# Tuning a minibinder against an SprT-like protein

The target was an SprT-like domain-containing protein from Pseudomonadota.

Target sequence: MLTIRGGKQYEKRIAQITIDWAISNLSLGDKKFTLRLLIQALEDCYGECLPDKRRWLSDIPYSFVIKINAGMTIRDFVSTLIHEMIHVRQYIEDTWTHDGERECEELEMFLTDKLWQSGLI

Starting binder sequence: MTKEEEIEILKTELAALHRRARAVVREAKESGGDVDEAEAQLDIIYEQVRLKSAEVRRLFRELR

A model of the two together, with the target as the first chain:
């Protein structure tokens, strides 16, 4: 289940496309989880991803909150959202190695280019 | 300290924070319901994850 709060209508539409694409391209389609996206002004970052506090008492985190800074270019918005979806995979697969942010930086650009070339954006 | 060295320290701390978060959840389930204590500990842990993750992202951008 995906909920999107905040942002302009085009941001919500792009976010839906990007998340659906990322679920497929990160092999998350058979994983059961919920995602709440908050598009809002952020002062110190482009985005963040954390487990939902109300659901973290399960054995496996099944709920996530992503915050994305409002008002970015479409390219930056998509790239940042892909970055956070990589963190969703890391949480689900329990692969929070010390290379977690490096994986995001390297894979983010590759996946963003792939999505852009797909024509869905 | 170099930015690369600072990033490695932060990554190590992030991995430890995630391991600690899992341990907190496991202990709460085994102890039969000290949910309020577990929630308080997780609040602290995930706030640190948020801050350290933001710092790693900032440092990566500075290295370009």
């Amino acid at each position: 289940m995906l909920t999107i709060r905040g942002g302009k209508q085009y941001e919500k539409r792009i976010a839906q496309i990007t998340i659906d694409w990322a679920i497929s391209n990160l092999s998350l389609g058979d994983k059961k989880f919920t995602l709440r996206l908050l598009i809002q002004a952020l002062e110190d970052c482009y985005g963040e991803c954390l487990p939902d506090k109300r659901r973290w008492l399960s054995d496996i985190p099944y709920s996530f909150v992503i915050k994305i800074n409002a008002g970015m270019t479409i390219r930056d918005f998509v790239s940042t959202l892909i970055h956070e979806m990589i963190h969703v995979r890391q949480y689900i697969e329990d692969t929070w190695t010390h290379d977690g942010e490096r994986e995001c930086e390297e894979l983010e650009m590759f996946l963003t280019d792939k999505l852009w070339q797909s024509g869905l954006i | 300290m170099t930015k690369e060295e600072e990033i490695e320290i932060l990554k190590t701390e992030l991995a430890a924070l995630h391991r600690r978060a899992r341990a907190v959840v496991r202990e709460a389930k085994e102890s039969g319901g000290d949910v309020d204590e577990a929630e308080a500990q997780l609040d602290i842990i995930y706030e640190q994850v948020r801050l350290k993750s933001a710092e790693v992202r900032r440092l990566f951008r500075e290295l370009r």

All structures and binding effects were predicted by computer, not measured.

## Mutant 1

The binder received Ala28Tyr in helix 1, and Asp43Asn and Ala54Ile in helix 2. Neither alanine had a steady target contact, while Asp43 formed a salt bridge with target Lys53.

The predicted outcome was improved binding, and this mutant became the baseline. Tyr28, Asn43 and Ile54 packed against target Leu57, Trp56 and Cys45, respectively. The added nonpolar contact probably outweighed the lost salt bridge.

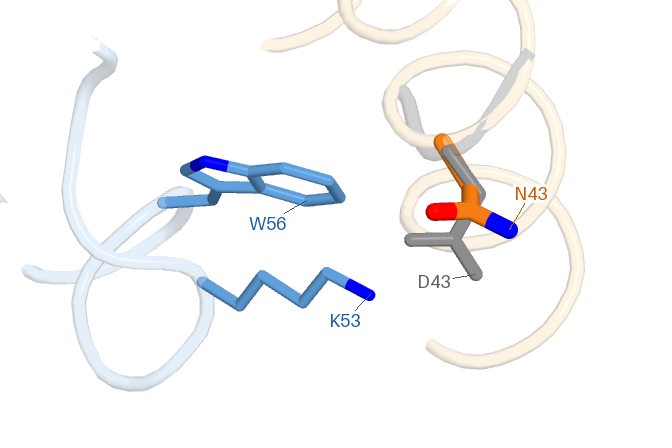
Binder Asp43Asn near target Lys53 and Trp56, with the old side chain gray, the new one orange and target residues blue. Here and below, any dashes link polar atoms that lie close in one sampled model; the text counts only contacts that most of the models share.

## Mutant 2

Arg57Ser, Phe60Leu and Arg64Leu altered the binder's C-terminal end. Arg57 had hydrogen-bonded to the target's Gly47 backbone and His83, and paired with Glu84 and Glu101. Phe60 had rested on target Glu101, Arg102 and Glu105, and Arg64 had paired with Glu105.

The substitutions probably left binding weaker, so the baseline stood. None of the replacements held a steady contact, presumably being too short and lacking the charge this acidic patch attracts.

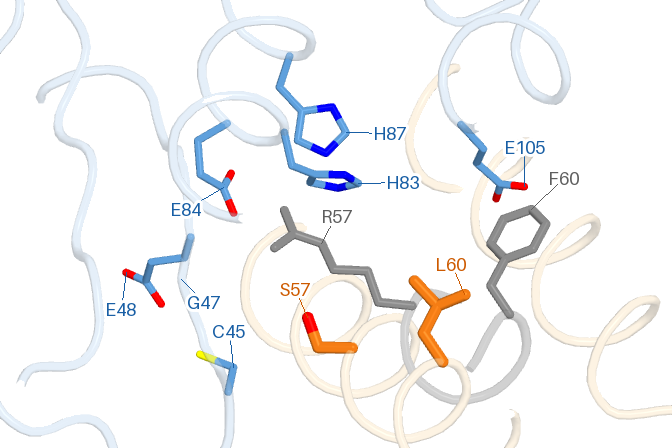
Binder Arg57Ser and Phe60Leu near target Gly47, His83, Glu84 and Glu105.

## Mutant 3

Tyr46Lys, Arg50Tyr and Phe60Asn all lay in helix 2. Binder Tyr46 had packed against target Pro51 and Trp56, Arg50 against Glu48 and Leu50, and Phe60 against Glu101, Arg102 and Glu105.

In the prediction, this looked like a far worse binder than the baseline. It had no reliable placement on the target, perhaps because so much packing surface changed at once.

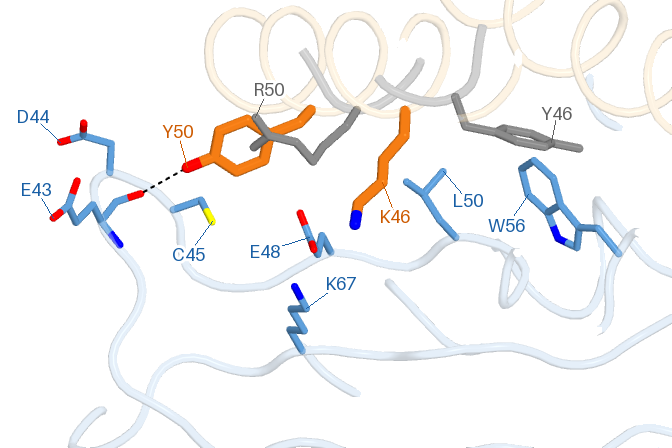
Binder Tyr46Lys and Arg50Tyr near target Glu48, Leu50 and Trp56.

## Mutant 4

Lys11Tyr and Arg22Met in helix 1 accompanied Ile54Leu. Lys11 had sat near the like-charged target Arg102, Arg22 had paired with target Asp94, and Ile54 had touched target Cys45.

The resulting binder was predicted to be much looser and was discarded. Its position was uncertain, though methionine's inability to pair with Asp94 offered one possible cause.

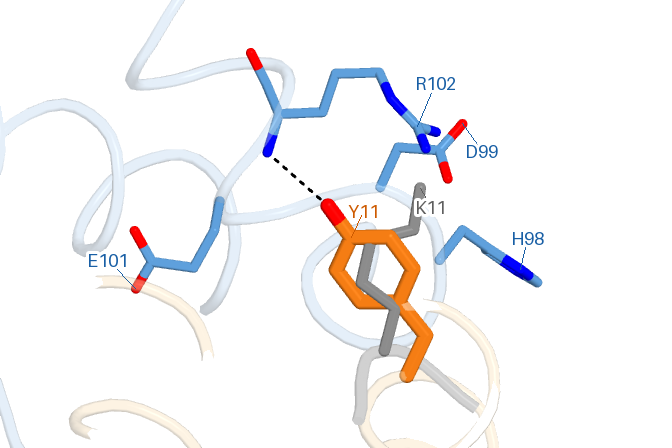
Binder Lys11Tyr near target Asp99, Glu101 and Arg102.

## Mutant 5

The substitutions were Arg22Gln, Glu39Ser and Arg57Tyr. Binder Arg22 had paired with target Asp94, Glu39 had touched Leu57, and Arg57 had engaged Gly47, His83, Glu84 and Glu101.

The computed outcome was a large improvement, making this the new baseline. The binder shifted, and Tyr57 packed against target Tyr46 and His83 while hydrogen-bonding to Thr80 and Glu108. Gln22 hydrogen-bonded to the target's Asp94 backbone, Ser39 grazed Trp56, and binder Arg50 and Arg61 gained salt bridges to target Glu48 and Asp76. The gain may have reflected this whole rearrangement.

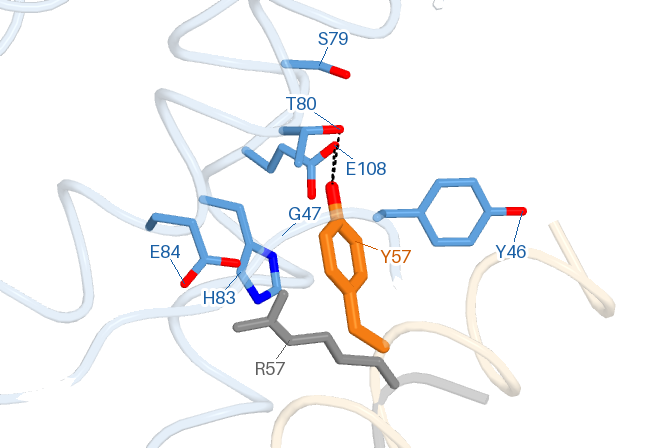
Binder Arg57Tyr near target Tyr46, Thr80, His83 and Glu108.

## Mutant 6

This mutant carried Leu14Arg, Gln22Leu and Arg61Val. Binder Leu14 had touched target Asp99, Gln22 had hydrogen-bonded to Asp94, and Arg61 had engaged target Tyr46, Asp76 and Thr80.

It probably bound far less tightly, leaving the baseline unchanged. No dependable complex emerged, plausibly because leucine and valine could not replace the polar bonds at positions 22 and 61.

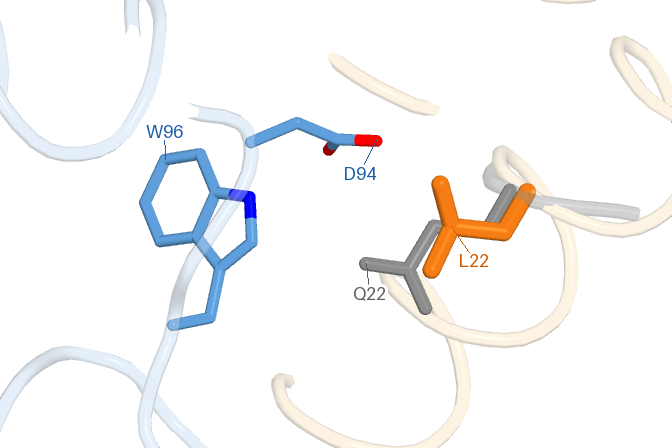
Binder Gln22Leu, overlaid on the earlier pose, near target Asp94 and Trp96.

## Mutant 7

Ala15Ile, Tyr57Trp and Phe60Lys were combined. Binder Ala15 had touched target His98 and Asp99, Tyr57 had hydrogen-bonded to Thr80 and Glu108, and Phe60 had rested on Glu105.

The modelled binder looked neither better nor worse, so the baseline stayed. Ile15 packed against target Trp96 and Thr97, Trp57 against target Cys45 and Tyr46, and Lys60 paired with Glu105. These contacts may have offset the lost tyrosine hydrogen bonds.

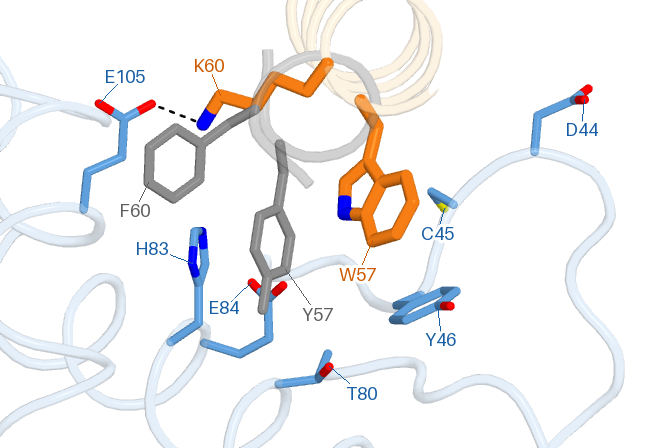
Binder Tyr57Trp and Phe60Lys near target Cys45, Tyr46 and Glu105.

## Mutant 8

Tyr28Ala came with Ile54Arg and Tyr57Arg. Binder Tyr28 had no steady contact in this baseline, Ile54 touched target Cys45 and Glu48, and Tyr57 engaged target Tyr46, Thr80, His83 and Glu108.

This binder was predicted to be much looser and was dropped. It could not be placed reliably. Ala28 and Arg57 had both been present at the start, so the cause may have lain in the combination.

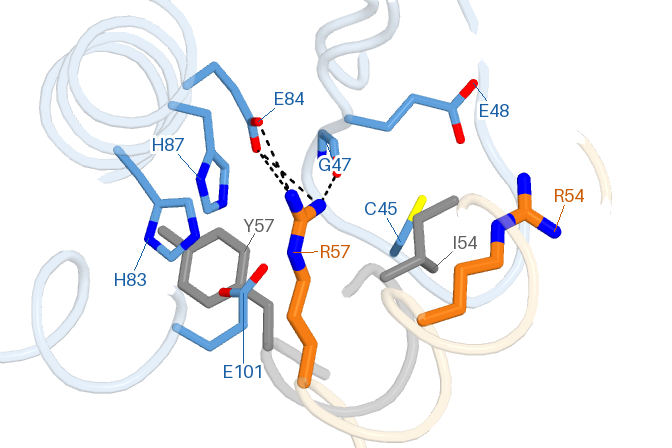
Binder Tyr57Arg and Ile54Arg near target Cys45, Glu48, His83 and Glu84.

## Mutant 9

The binder received Lys11Arg, Val25Ile and Arg61Asn. Lys11 had touched target Asp99 and paired with Glu105, Val25 had grazed Trp56, and Arg61 had engaged target Tyr46, Asp76 and Thr80.

The predicted outcome was a large loss, and the baseline held. Arg11 kept the salt bridge but pressed against target Arg102, Ile25 made only glancing contacts, and Asn61 merely brushed target Tyr46. Charge repulsion and the lost bonds at position 61 were both plausible causes.

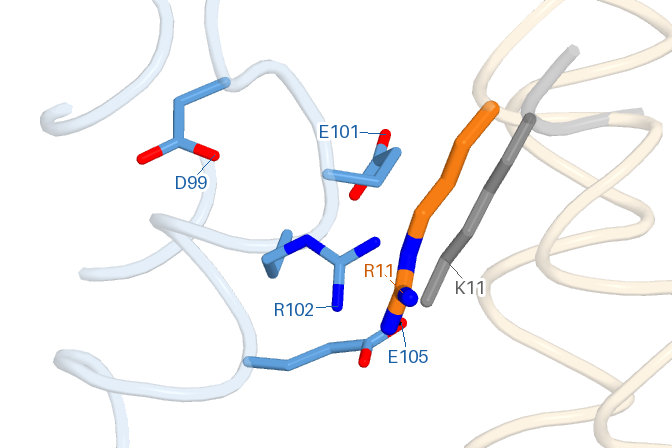
Binder Lys11Arg near target Asp99, Arg102 and Glu105.

## Mutant 10

Val25Met and Lys29Val accompanied Arg50Gln. Binder Val25 had grazed target Trp56, Lys29 had no steady partner, and Arg50 had lain against target Leu50 while pairing with Glu48.

The substitutions probably left binding much weaker and were not kept. The binder's placement was unresolved, perhaps because neutral glutamine could not sustain the salt bridge.

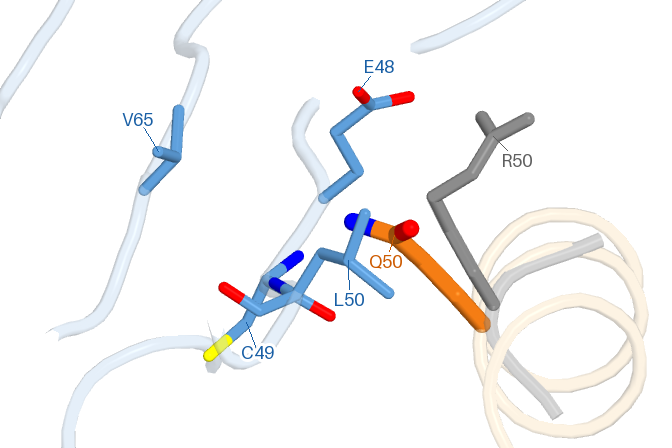
Binder Arg50Gln, overlaid on the earlier pose, near target Glu48 and Leu50.

## Mutant 11

Val24Trp, Tyr28Thr and Ala38Val changed binder residues that had no steady target contact.

The modelled mutant looked like a worse binder than the baseline and was set aside. Thr28 and Val38 both reached target Leu57, while Trp24 found no steady partner. These contacts did not explain the loss.

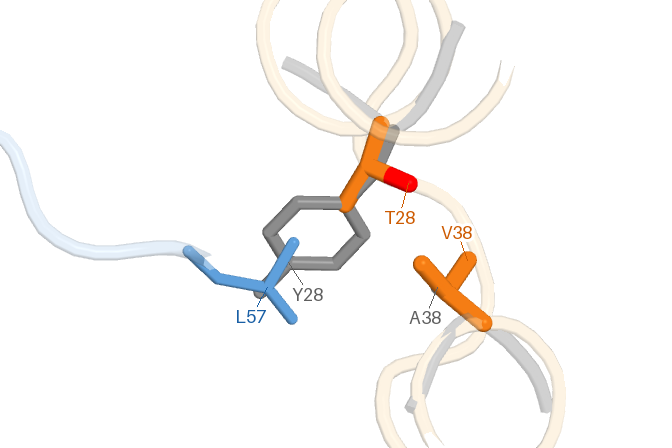
Binder Tyr28Thr and Ala38Val near target Leu57, with the old binder overlaid on the new pose.

## Mutant 12

This mutant carried Val25Met, Tyr46Val and Arg50His. Binder Val25 had grazed target Trp56, Tyr46 had packed against Pro51 and Tyr91, and Arg50 had engaged Glu48 and Leu50.

The resulting binder was expected to be far looser, so the baseline remained. No trustworthy complex was found. Shorter side chains at positions 46 and 50 may have failed to reach the target's strand.

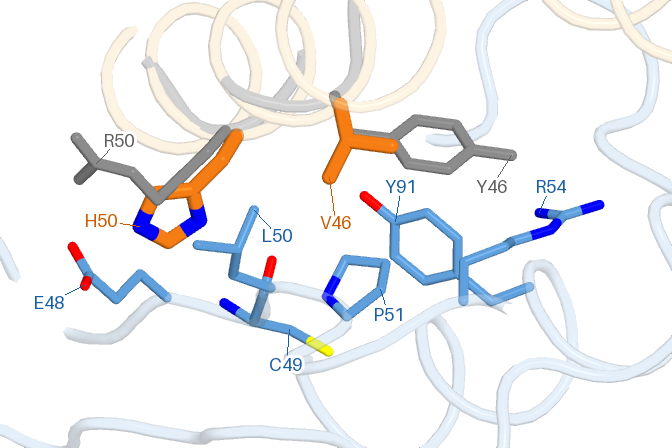
Binder Tyr46Val and Arg50His, overlaid on the earlier pose, near target Glu48, Leu50, Pro51 and Tyr91.

## Mutant 13

The substitutions were Lys29Glu, Glu47Arg and Phe60Pro. Of the old binder residues, only Phe60 had a steady contact, with target Glu105.

The computed outcome was a large loss, and the mutant was discarded. Its placement was uncertain. Proline lacks the backbone NH that helices rely on and may have distorted helix 2.

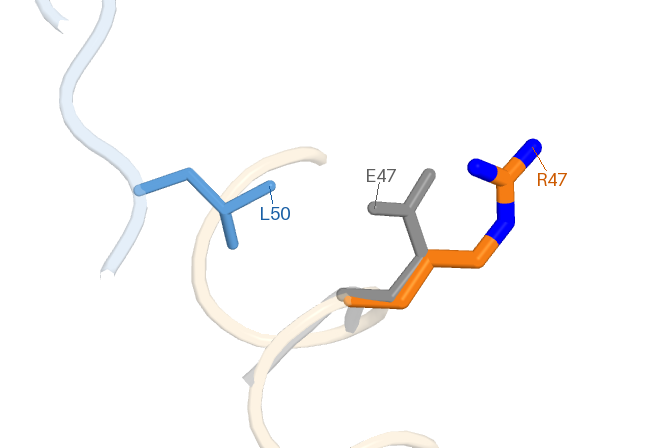
Binder Glu47Arg, overlaid on the earlier pose, near target Leu50.

## Mutant 14

His18Phe came with Ile54Leu and Arg64Asn. Binder His18 had packed against target Trp96 and hydrogen-bonded to the Asp99 backbone. Ile54 had touched target Cys45 and Glu48, and Arg64 had engaged Glu108 and Met109.

The mutant probably bound far less tightly and was not kept. No reliable pose emerged. Phenylalanine could not reproduce histidine's hydrogen bond, but Ile54Leu, shared with mutant 4, was also suspect.

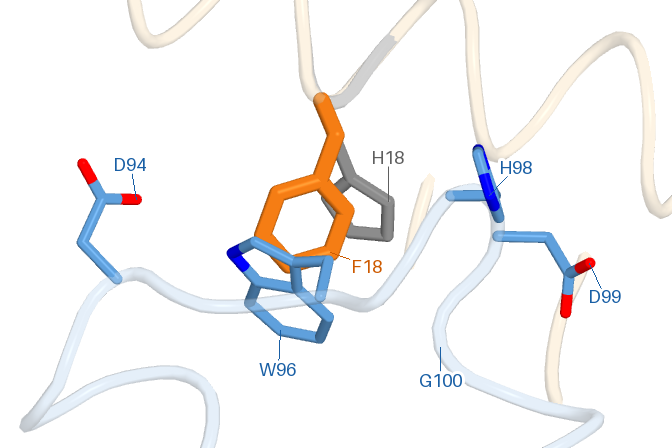
Binder His18Phe, overlaid on the earlier pose, near target Trp96 and Asp99.

## Mutant 15

Tyr28Trp, Ala38Val and Glu47Asp replaced binder residues without steady target partners.

In the prediction, this looked like a much worse binder, and the baseline stood. Trp28 and Val38 packed against target Leu57, and Asp47 brushed Lys53. As in mutant 11, which shared Ala38Val, extra contact with Leu57 accompanied a loss it did not explain.

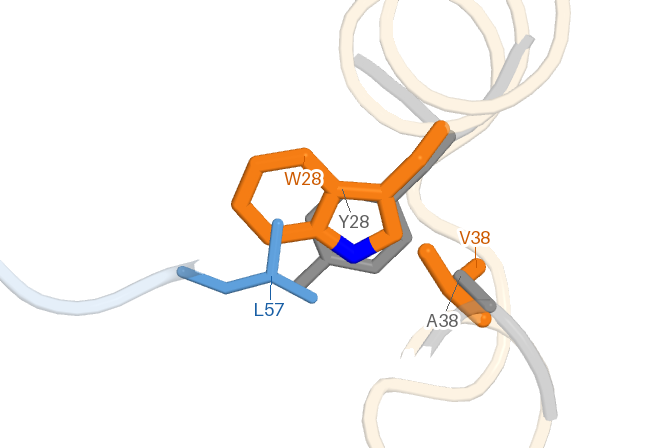
Binder Tyr28Trp and Ala38Val near target Leu57, with the old binder overlaid on the new pose.

## Mutant 16

The binder received Lys11Glu, Gln22Arg and Tyr57Arg. Lys11 had engaged target Asp99 and Glu105, Gln22 had hydrogen-bonded to Asp94, and Tyr57 had hydrogen-bonded to Thr80 and Glu108.

The resulting binder was predicted to be tighter and became the baseline. Although near target Asp99, Glu11 hydrogen-bonded to the backbone of Gly100, Glu101 and Arg102. These begin a target helix, where free NH groups suit a carboxylate. Arg22 again paired with target Asp94, and Arg57 returned to Gly47, His83 and Glu84. Since both arginines were restorations, Glu11 was a plausible contributor, though it was never tested alone.

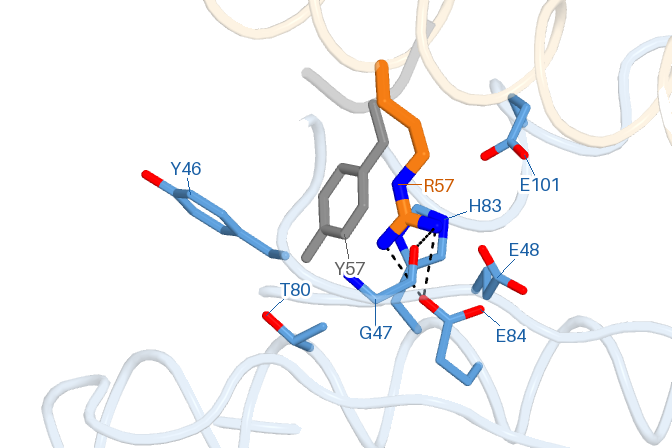
Binder Tyr57Arg near target Gly47, His83, Glu84 and Glu101.

## Mutant 17

Asn43Tyr, Ile54Arg and Arg57Lys all lay in helix 2. Binder Asn43 had engaged target Lys53 and Trp56, Ile54 had touched Cys45, and Arg57 had contacted Gly47, His83, Glu84 and Glu101.

The predicted outcome was essentially no change, so the baseline stayed. Tyr43 still touched target Trp56, Arg54 lay against Asp44 and Cys45, and Lys57 kept the Gly47 hydrogen bond and Glu84 salt bridge. Preserving these contacts probably preserved the fit.

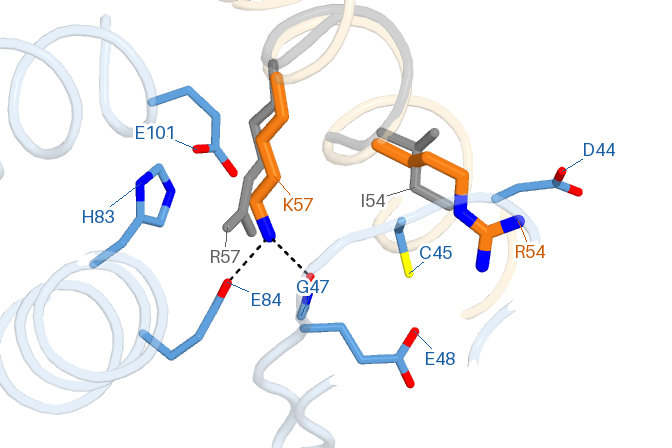
Binder Arg57Lys and Ile54Arg near target Asp44, Cys45, Gly47 and Glu84.

## Mutant 18

Ala15Lys and Arg22Glu accompanied Leu42Phe. Binder Ala15 had touched target Thr97, Arg22 had paired with Asp94, and Leu42 had packed against Trp56 and Leu57.

The substitutions probably left binding far weaker and were dropped. The complex could not be placed with confidence. Glu22 may have been repelled by target Asp94, and the larger side chains may have crowded the interface.

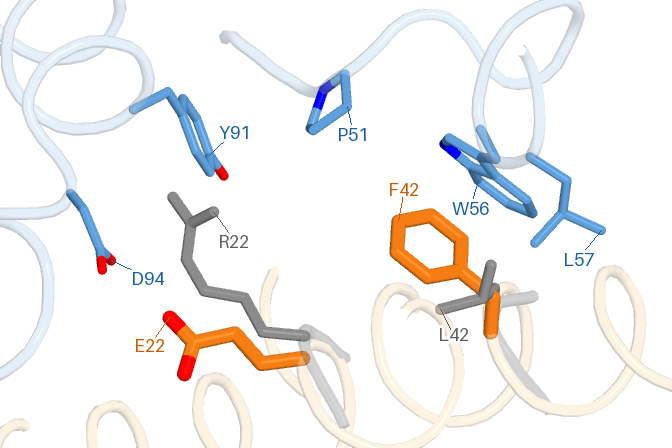
Binder Leu42Phe and Arg22Glu, overlaid on the earlier pose, near target Trp56, Leu57 and Asp94.

## What the predictions favored

Mutant 16 was the best design, with a confidently modelled interface and far better predicted binding than the start. It retained Lys11Glu, Ala28Tyr, Glu39Ser, Asp43Asn and Ala54Ile.

Final binder sequence: MTKEEEIEILETELAALHRRARAVVREYKESGGDVDEASAQLNIIYEQVRLKSIEVRRLFRELR

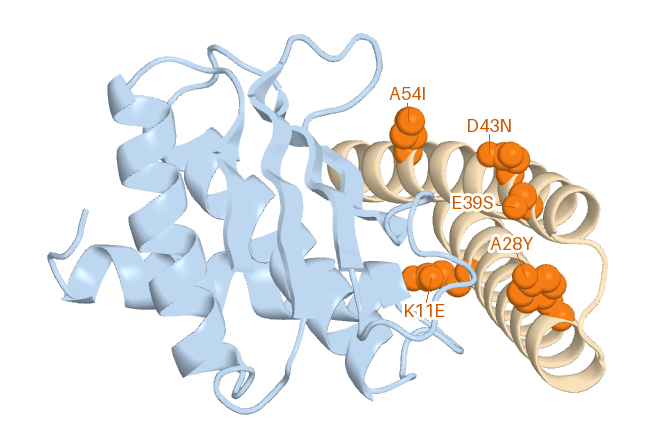
The final complex, with the target pale blue, the binder pale orange and side chains that differ from the start as orange spheres.

Because substitutions came in groups, individual preferences remained inferences. On binder helix 1, the predictions favored Glu11 against the target's Gly100–Arg102 backbone, His18 against Tyr91 and Trp96, and arginine or glutamine at position 22 to bond with Asp94. Binder Tyr28, Leu42 and Asn43 covered the target's Trp56–Leu57 loop.

On helix 2, they favored binder Tyr46 and Arg50 along the target's Glu48–Pro51 strand, and Ile54 against Cys45. Position 57 suited a long cation reaching target Glu84, or an aromatic ring reaching target Tyr46. Phe60 and Arg64 engaged target Glu105, and lysine at position 60 was tolerated in one combination.

The predictions argued against nonpolar or acidic residues at binder position 22, replacing Tyr46 or Arg50, shortening residues 57 or 61, and proline within helix 2. Designs with Leu54 or Val38 also fared poorly, and extra contact with target Leu57 was no guarantee of better predicted binding.